The target is a thioredoxin family protein from Chloroflexota, and the binder is a nanobody.

Target sequence: MDTVQVVQIVGAPVACADGVKDVWRDIAGMAQTQLQRRFGSRVRVEYFDLFDPDCPSLPSEARLPVVFVNGHLFSSGGKISIPAIRKHLEIGASPSALSTP

Starting nanobody sequence: QVQLQESGGGLVEAGGSLRLSCLGSGLTVSRTPMGWFRQAPGKEREFVASIYPGDGTTNYADSVKGRFTISRDNAKNTVYLQMSSLKPEDTAVYYCAGIGPNGQVVWGQGTQVTVSS

This is the structural model for those sequences.
Amino acid sequence: MDTVQVVQIVGAPVACADGVKDVWRDIAGMAQTQLQRRFGSRVRVEYFDLFDPDCPSLPSEARLPVVFVNGHLFSSGGKISIPAIRKHLEIGASPSALSTP
Amino acid sequence: QVQLQESGGGLVEAGGSLRLSCLGSGLTVSRTPMGWFRQAPGKEREFVASIYPGDGTTNYADSVKGRFTISRDNAKNTVYLQMSSLKPEDTAVYYCAGIGPNGQVVWGQGTQVTVSS
Repeated sequence: MDTVQVVQIVGAPVACADGVKDVWRDIAGMAQTQLQRRFGSRVRVEYFDLFDPDCPSLPSEARLPVVFVNGHLFSSGGKISIPAIRKHLEIGASPSALSTP
Repeated sequence: QVQLQESGGGLVEAGGSLRLSCLGSGLTVSRTPMGWFRQAPGKEREFVASIYPGDGTTNYADSVKGRFTISRDNAKNTVYLQMSSLKPEDTAVYYCAGIGPNGQVVWGQGTQVTVSS
């Protein structure tokens, strides 16, 4: 049908002992690949650096990385879970599945 | 404790210049992305400029390109925003932002910039 689901991931490059790494951008790329294998063009993954002009508004106590699904906060902080995002996109029936990856 | 403290705001006539400063405490400005945002009355907070760790790549909002320059002084742990050719539309509270431990987003308290016509 015509509805495209949008996953937005907000992160930033992180200084590590051996340089600056952009791990969350890499994970967003993997999420795009994996979710498109499952859902085709009916899913789009967008990555935002906190300092991109189009970055979604963050919760007031936000902790990177932040994930939105279809404009709603999915997670803040911790690891990005591609399986949890996939399950959320597949299942809209359970309130518990919507609030926890 | 991680803190950012802005300074350098004030009242300036259109066409004038100001330099904003953002002093970091508990975080190293050269090791994390740093940036400036602004919020005018009745509007959402908007991106202005950013500077990245490493090579110091910079980015600017289209509305300020060519007029504003972001920079940092690593010895002073300070980020600057040099504003030139100021317009009344630049009137806003300017906030410094950075990334703290565990992905914490850290904001300063803001500094008011008022550009009179």

Everything said here about structure and binding is computed; nothing has been measured at the bench.

Following Y52F/G54S, this candidate is expected to bind the target less tightly than the starting nanobody, which serves as the first template. Both changes are in CDR2. In the template, binder Tyr52 rests against target Pro13 and Asp49 and also hydrogen-bonds to Asp49. Phe52 keeps only the contact with Pro13. Residue 54 sits at the edge, brushing target Val20 as either glycine or serine. The likelier cause is therefore at 52, where phenylalanine has no hydroxyl to offer an acidic partner, though the two changes were not separated. The template stays as it was.

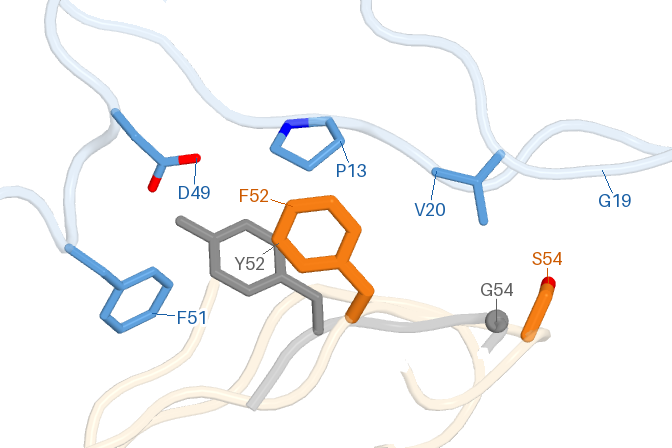
Close-up of Y52F/G54S, with the old side chains in gray, the new ones in orange, and target residues Pro13, Gly19, Val20, Asp49 and Phe51 in blue. The close-ups each come from a single predicted structure, whose polar contacts are dashed; only those that persist from model to model count as bonds in the text.

For the G103Q/Q104L candidate, the predicted strength of binding grows. These neighbors are in CDR3. Gly103 pairs with target Leu64, backbone to backbone; Gln103 keeps that hydrogen bond and adds side-chain contact with the same leucine. At 104, glutamine only grazes target Ala62 and Arg63, whereas leucine settles against Glu61 and Arg63. Both positions gain contact, probably because each new side chain offers more surface, or more nonpolar surface, than the old one. The pair was changed together, so the credit is shared. Gln103 and Leu104 are carried forward into a new template.

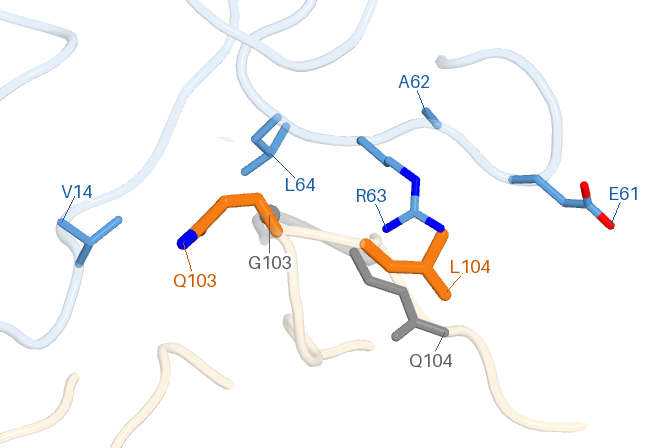
Close-up of G103Q/Q104L, with target residues Val14, Glu61, Ala62, Arg63 and Leu64.

I99L/Q103F, compared with the template, is predicted to enhance affinity for the target. Both residues are in CDR3. At 103, phenylalanine retains the backbone hydrogen bond to target Leu64 and the contact with its side chain, and now also reaches target Val14 and Trp24. At 99, isoleucine touches target Leu50 and Leu64, while leucine keeps only Leu64. The visible gain is thus at 103, where a large aromatic ring plausibly suits nonpolar neighbors better than an amide does. The contribution of Leu99 remains unknown. Leu99 and Phe103 both join the template.

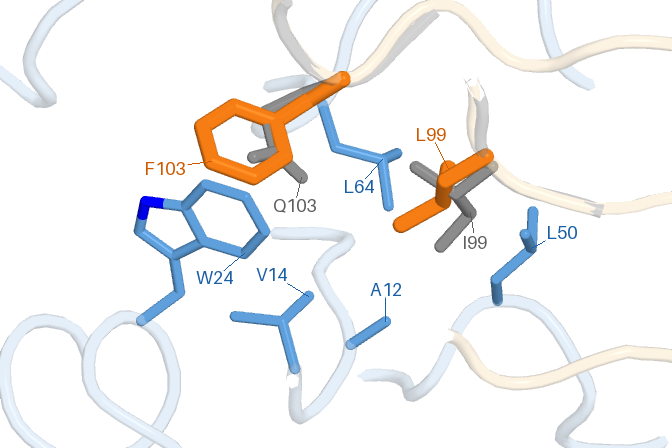
Close-up of I99L/Q103F, with target residues Ala12, Val14, Trp24, Leu50 and Leu64.

Per the model, P33A/L104V probably impairs recognition of the target. Residue 33 is in CDR1 and residue 104 in CDR3. The listed partners do not change: residue 33 still meets target Phe51, and residue 104 still meets target Glu61 and Arg63. The contacts alone therefore don't explain the loss. Both new side chains are smaller than the old ones, so each may simply cover less of the target, but the result can't be assigned to either. The template keeps Pro33 and Leu104.

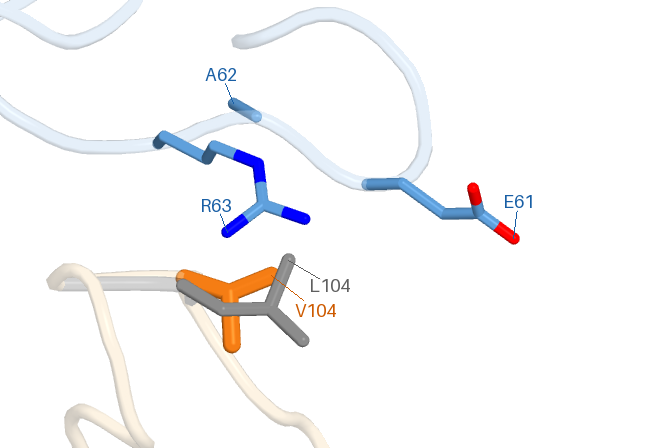
Close-up of L104V, with target residues Glu61, Ala62 and Arg63.

Following R31N, this candidate is expected to bind the target about as tightly as the template. Arg31, in CDR1, lies at the margin of the interface, passing close to target Ala15 and Cys16 without much hold on either. Asn31 makes a somewhat firmer contact with Ala15 and loses Cys16. Swapping a long, charged side chain for a short, neutral one has no clear effect, which suggests that the positive charge does little here. With no gain predicted, arginine stays in the template.

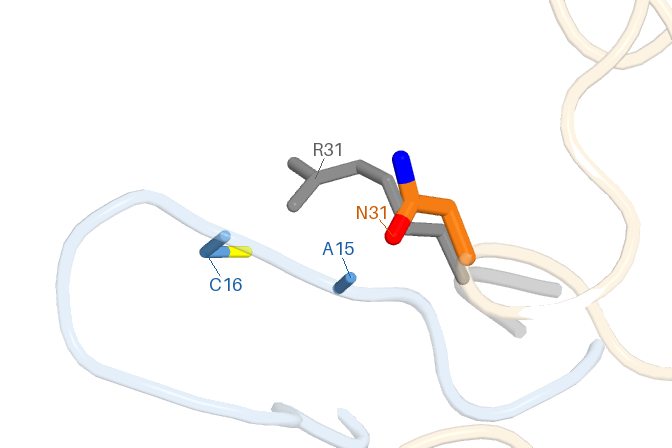
Close-up of R31N, with target residues Ala15 and Cys16.

For the G35E/S50Q candidate, the predicted strength of binding shrinks, and by a large margin. Residue 35 is in CDR1 and residue 50 in CDR2, and both are near target Phe51. Gly35 just reaches that ring, while Glu35 makes fuller contact with it. Residue 50 touches Phe51 as serine or as glutamine. Even so, the binder's framework Phe47 loses its own contact with Phe51. One plausible reading is that larger, more polar side chains disturb the nonpolar surroundings of this ring, but the pair leaves open which change does the harm. The template is unchanged.

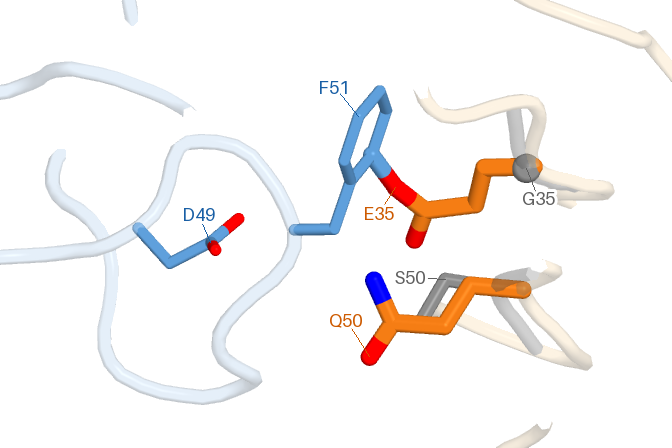
Close-up of G35E/S50Q, with target residues Asp49 and Phe51.

Y52Q/F103R, compared with the template, is predicted to reduce affinity for the target. In CDR2, Gln52 has only slight contact with target Pro13 and Asp49, and the hydrogen bond Tyr52 made to Asp49 is gone. In CDR3, Arg103 gives up target Val14 but keeps Trp24, Leu64 and the backbone hydrogen bond to Leu64. Its side chain even adds a hydrogen bond to the backbone of Leu64. That extra bond does not rescue the candidate, perhaps because a charged group is a poor trade for an aromatic ring among nonpolar neighbors. Both positions weaken, so the blame is shared, and Tyr52 and Phe103 remain.

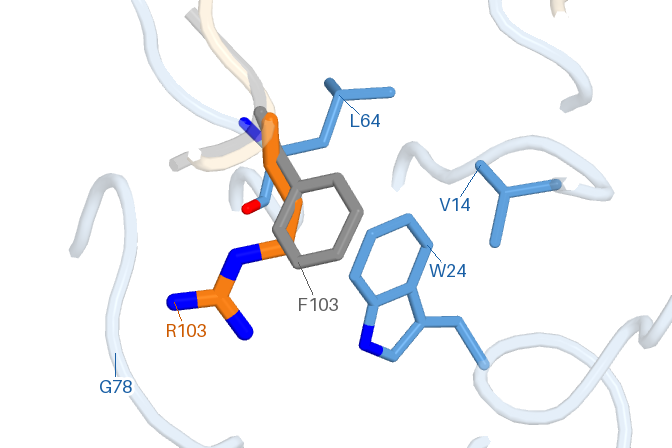
Close-up of F103R, with target residues Val14, Trp24, Leu64 and Gly78.

Per the model, R31I probably leaves recognition of the target intact. Arg31 in CDR1 makes light contact with target Ala15 and Cys16, and Ile31 makes only light contact with Ala15. A nonpolar, branched side chain is predicted to do about as well here as a charged one, just as the small polar asparagine did. The likely reason is that this position contributes little whatever its chemistry. Arginine stays in the template.

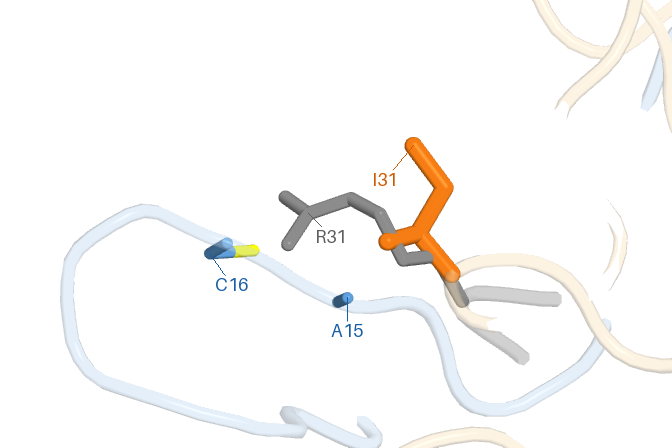
Close-up of R31I, with target residues Ala15 and Cys16.

Following P33I, this candidate is expected to bind the target about as tightly as the template. In CDR1, proline and isoleucine both rest against target Phe51, and no other contact is seen to change. Both side chains are nonpolar and of moderate size, which probably explains why one can stand in for the other. The much smaller alanine was tried here only alongside L104V, so its own effect is unknown. Proline is retained.

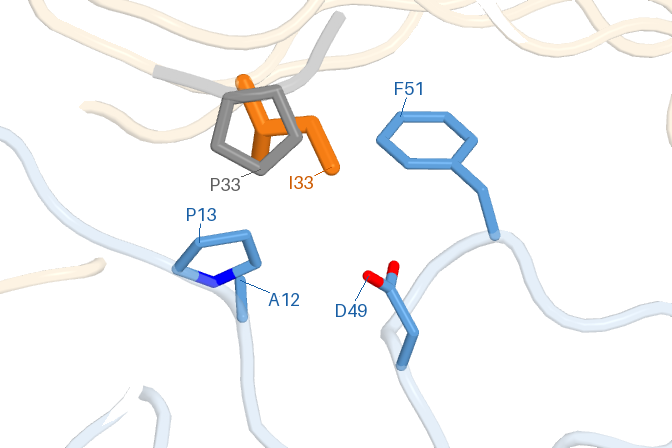
Close-up of P33I, with target residues Ala12, Pro13, Asp49 and Phe51.

For the V105N candidate, the predicted strength of binding shrinks. Val105, in CDR3, lies against target Leu50 and Leu64 and pairs with target Ala62, backbone to backbone. Asn105 preserves the backbone hydrogen bond but loses both leucines. Because this is a single change, the loss belongs to this side chain: a polar amide is probably a poor match for two leucines, and the surviving backbone bond does not make up for it. Valine stays in the template.

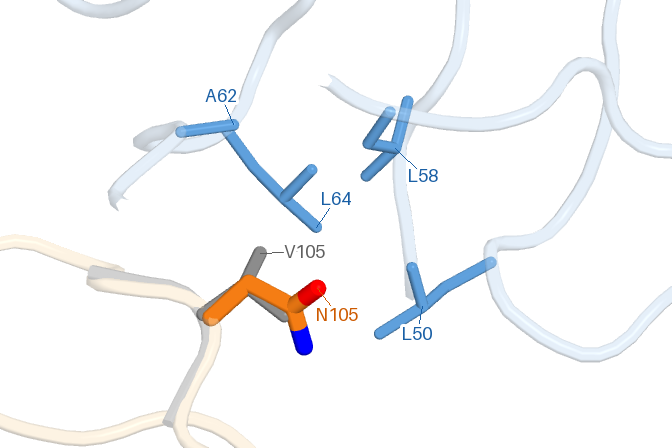
Close-up of V105N, with target residues Leu50, Leu58, Ala62 and Leu64.

N102D/F103V, compared with the template, is predicted to reduce affinity for the target. In CDR3, Asn102 uses its backbone to hydrogen-bond to target Arg63. Asp102 keeps that bond and adds a salt bridge and side-chain contact with the same arginine, as expected of opposite charges. Next door, Val103 still reaches target Trp24 and Leu64 and keeps its backbone bond to Leu64, but no longer touches Val14. The new salt bridge does not bring a net gain. The smaller side chain at 103 may be what costs affinity, though the pair does not prove it. Asn102 and Phe103 stay.

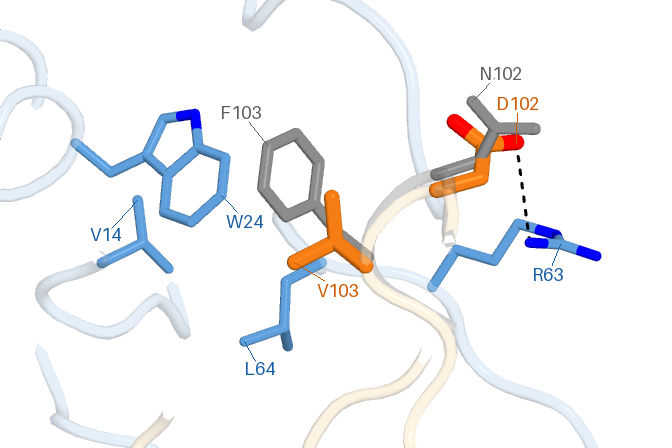
Close-up of N102D/F103V, with target residues Val14, Trp24, Arg63 and Leu64.

Per the model, F103G/L104R probably impairs recognition of the target severely. In CDR3, Gly103 retains the backbone hydrogen bond to target Leu64 but has no side chain to meet Val14, Trp24 or Leu64. Arg104 forms a salt bridge with target Glu61 and still touches target Arg63, but that places two positive charges close together. The backbone hydrogen bond from binder Pro101 to Arg63 is also lost. Losing the ring and crowding like charges are both plausible causes, and they can't be separated here. The template is kept.

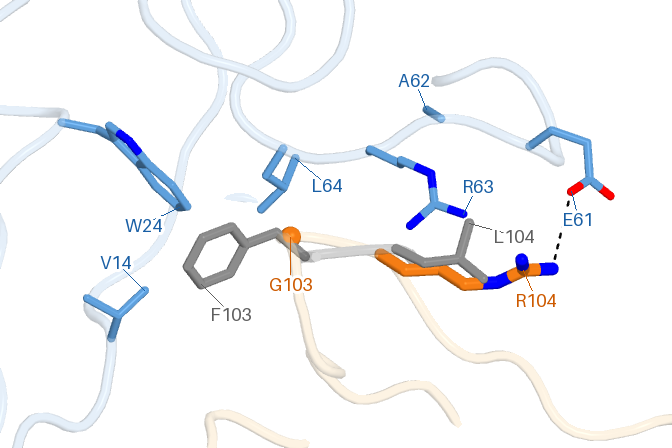
Close-up of F103G/L104R, with target residues Val14, Trp24, Glu61, Ala62, Arg63 and Leu64.

Following Y52E/F103V, this candidate is expected to bind the target less tightly than the template. In CDR2, Tyr52 contacts target Pro13 and Asp49 and hydrogen-bonds to Asp49, whereas Glu52 holds no steady contact with the target at all. Negative charge facing negative charge is a likely reason. In CDR3, Val103 again loses target Val14 while keeping Trp24, Leu64 and the backbone bond to Leu64. Either change could contribute to the loss. Tyr52 and Phe103 remain in the template.

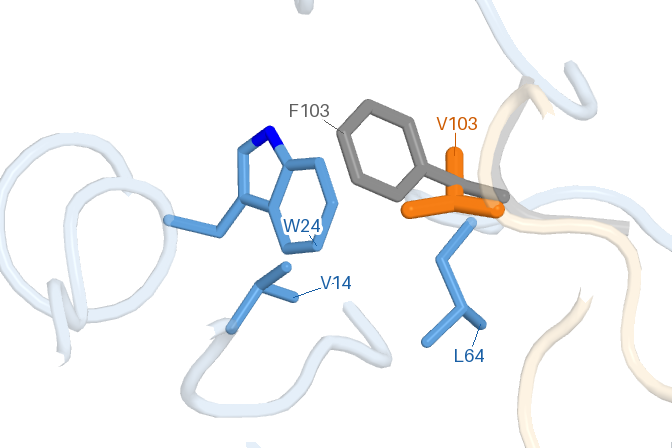
Close-up of F103V, with target residues Val14, Trp24 and Leu64.

For the F103Q/L104Q candidate, the predicted strength of binding shrinks. Both CDR3 positions turn from nonpolar to polar. Gln103 keeps target Trp24, Leu64 and the backbone hydrogen bond to Leu64, but loses Val14. Gln104 only skims target Ala62 and Arg63, where Leu104 rests against Glu61 and Arg63. The amides probably bury less nonpolar surface than the side chains they replace. The two effects are not separated, and the template keeps Phe103 and Leu104.

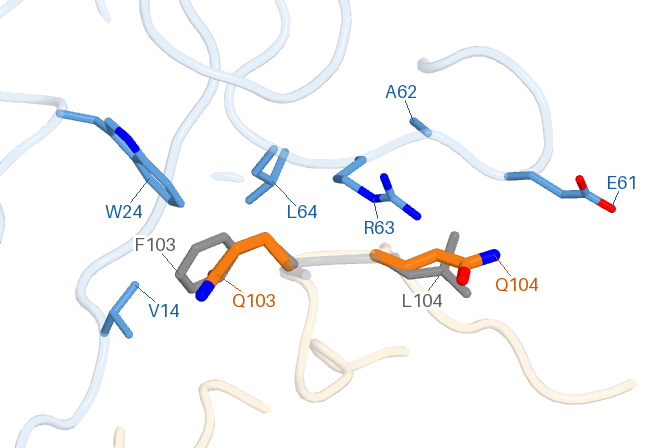
Close-up of F103Q/L104Q, with target residues Val14, Trp24, Glu61, Ala62, Arg63 and Leu64.

A97L, compared with the template, is predicted to enhance affinity for the target. Ala97, at the start of CDR3, only just meets target Phe51. Leu97 makes full contact with both Phe51 and target Leu50. Binder Val105 gives up its own contact with Leu50, so the leucine partly takes over a neighbor's role. The net effect is still favorable, probably because a larger nonpolar side chain suits these two nonpolar residues. As a single change, it earns the credit alone, and Leu97 enters the template.

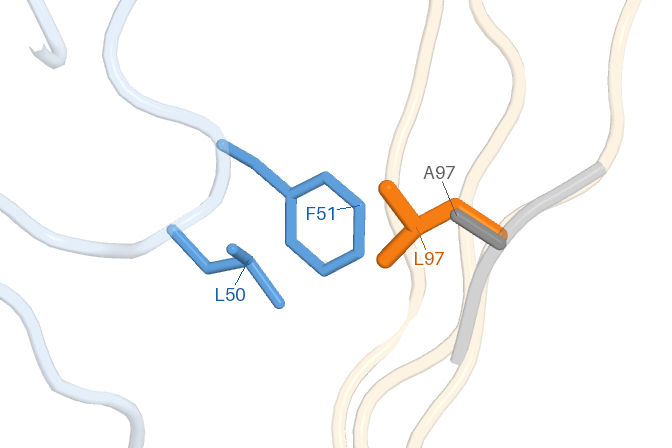
Close-up of A97L, with target residues Leu50 and Phe51.

Per the model, G35L probably impairs recognition of the target, and badly. In CDR1, Gly35 lightly touches target Phe51, and Leu35 contacts it more fully. Around it, however, binder Arg31 loses target Ala15, Pro33 loses Ala12, and framework Phe37 loses Phe51; only Pro53 gains a contact, with Ala15. Leucine is nonpolar, so polarity can't be the problem here. Its bulk, where glycine had no side chain, is the likelier reason. Glycine stays.

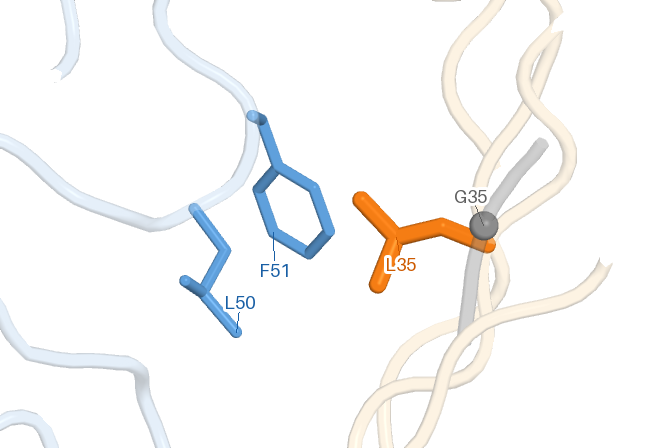
Close-up of G35L, with target residues Leu50 and Phe51.

The best design overall is the A97L candidate, which carries A97L, I99L, G103F and Q104L relative to the starting nanobody and is predicted to bind far better than it.

Best nanobody sequence: QVQLQESGGGLVEAGGSLRLSCLGSGLTVSRTPMGWFRQAPGKEREFVASIYPGDGTTNYADSVKGRFTISRDNAKNTVYLQMSSLKPEDTAVYYCLGLGPNFLVVWGQGTQVTVSS

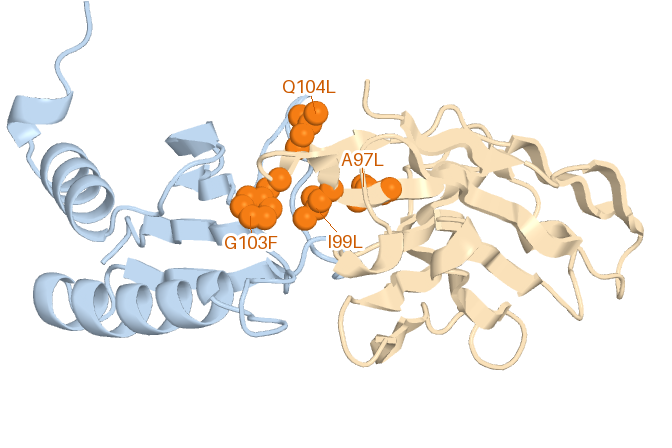
The whole complex, with the target in pale blue, the binder in pale orange, and the side chains that differ from the starting nanobody as orange spheres.

What this target appears to want is a largely nonpolar CDR3, backed by one well-placed polar contact from CDR2. The predictions favor leucine at 97, against target Leu50 and Phe51, and valine rather than asparagine at 105, near target Ala62 and Leu64. Both of those lessons come from single changes.

At 103, a large aromatic side chain is favored, where it meets target Val14, Trp24 and Leu64. Glycine, valine, glutamine and arginine all appear in weaker candidates than phenylalanine does, but always beside another change, so the preference is consistent rather than proven. The same caution applies to leucine at 104, against Glu61 and Arg63, where valine, glutamine and arginine were each tested with a partner. Leucine at 99 came in with Phe103 and has not been judged alone.

In CDR2, Tyr52 looks worth keeping for its contact with target Pro13 and its hydrogen bond to Asp49. Phenylalanine, glutamine and glutamate all lose that bond in weaker candidates, though again never as lone changes. In CDR1, position 33 accepts proline or isoleucine, and position 31 tolerates arginine, asparagine or isoleucine, so neither is a likely source of large gains.

The clearest thing to avoid is a side chain at 35: leucine alone is predicted to be very damaging, and glutamate also appears in a severely weakened pair. The predictions also advise against trading nonpolar contact in CDR3 for charge. New salt bridges to Arg63 or Glu61, and an added hydrogen bond to Leu64, all appeared in candidates that lost affinity overall.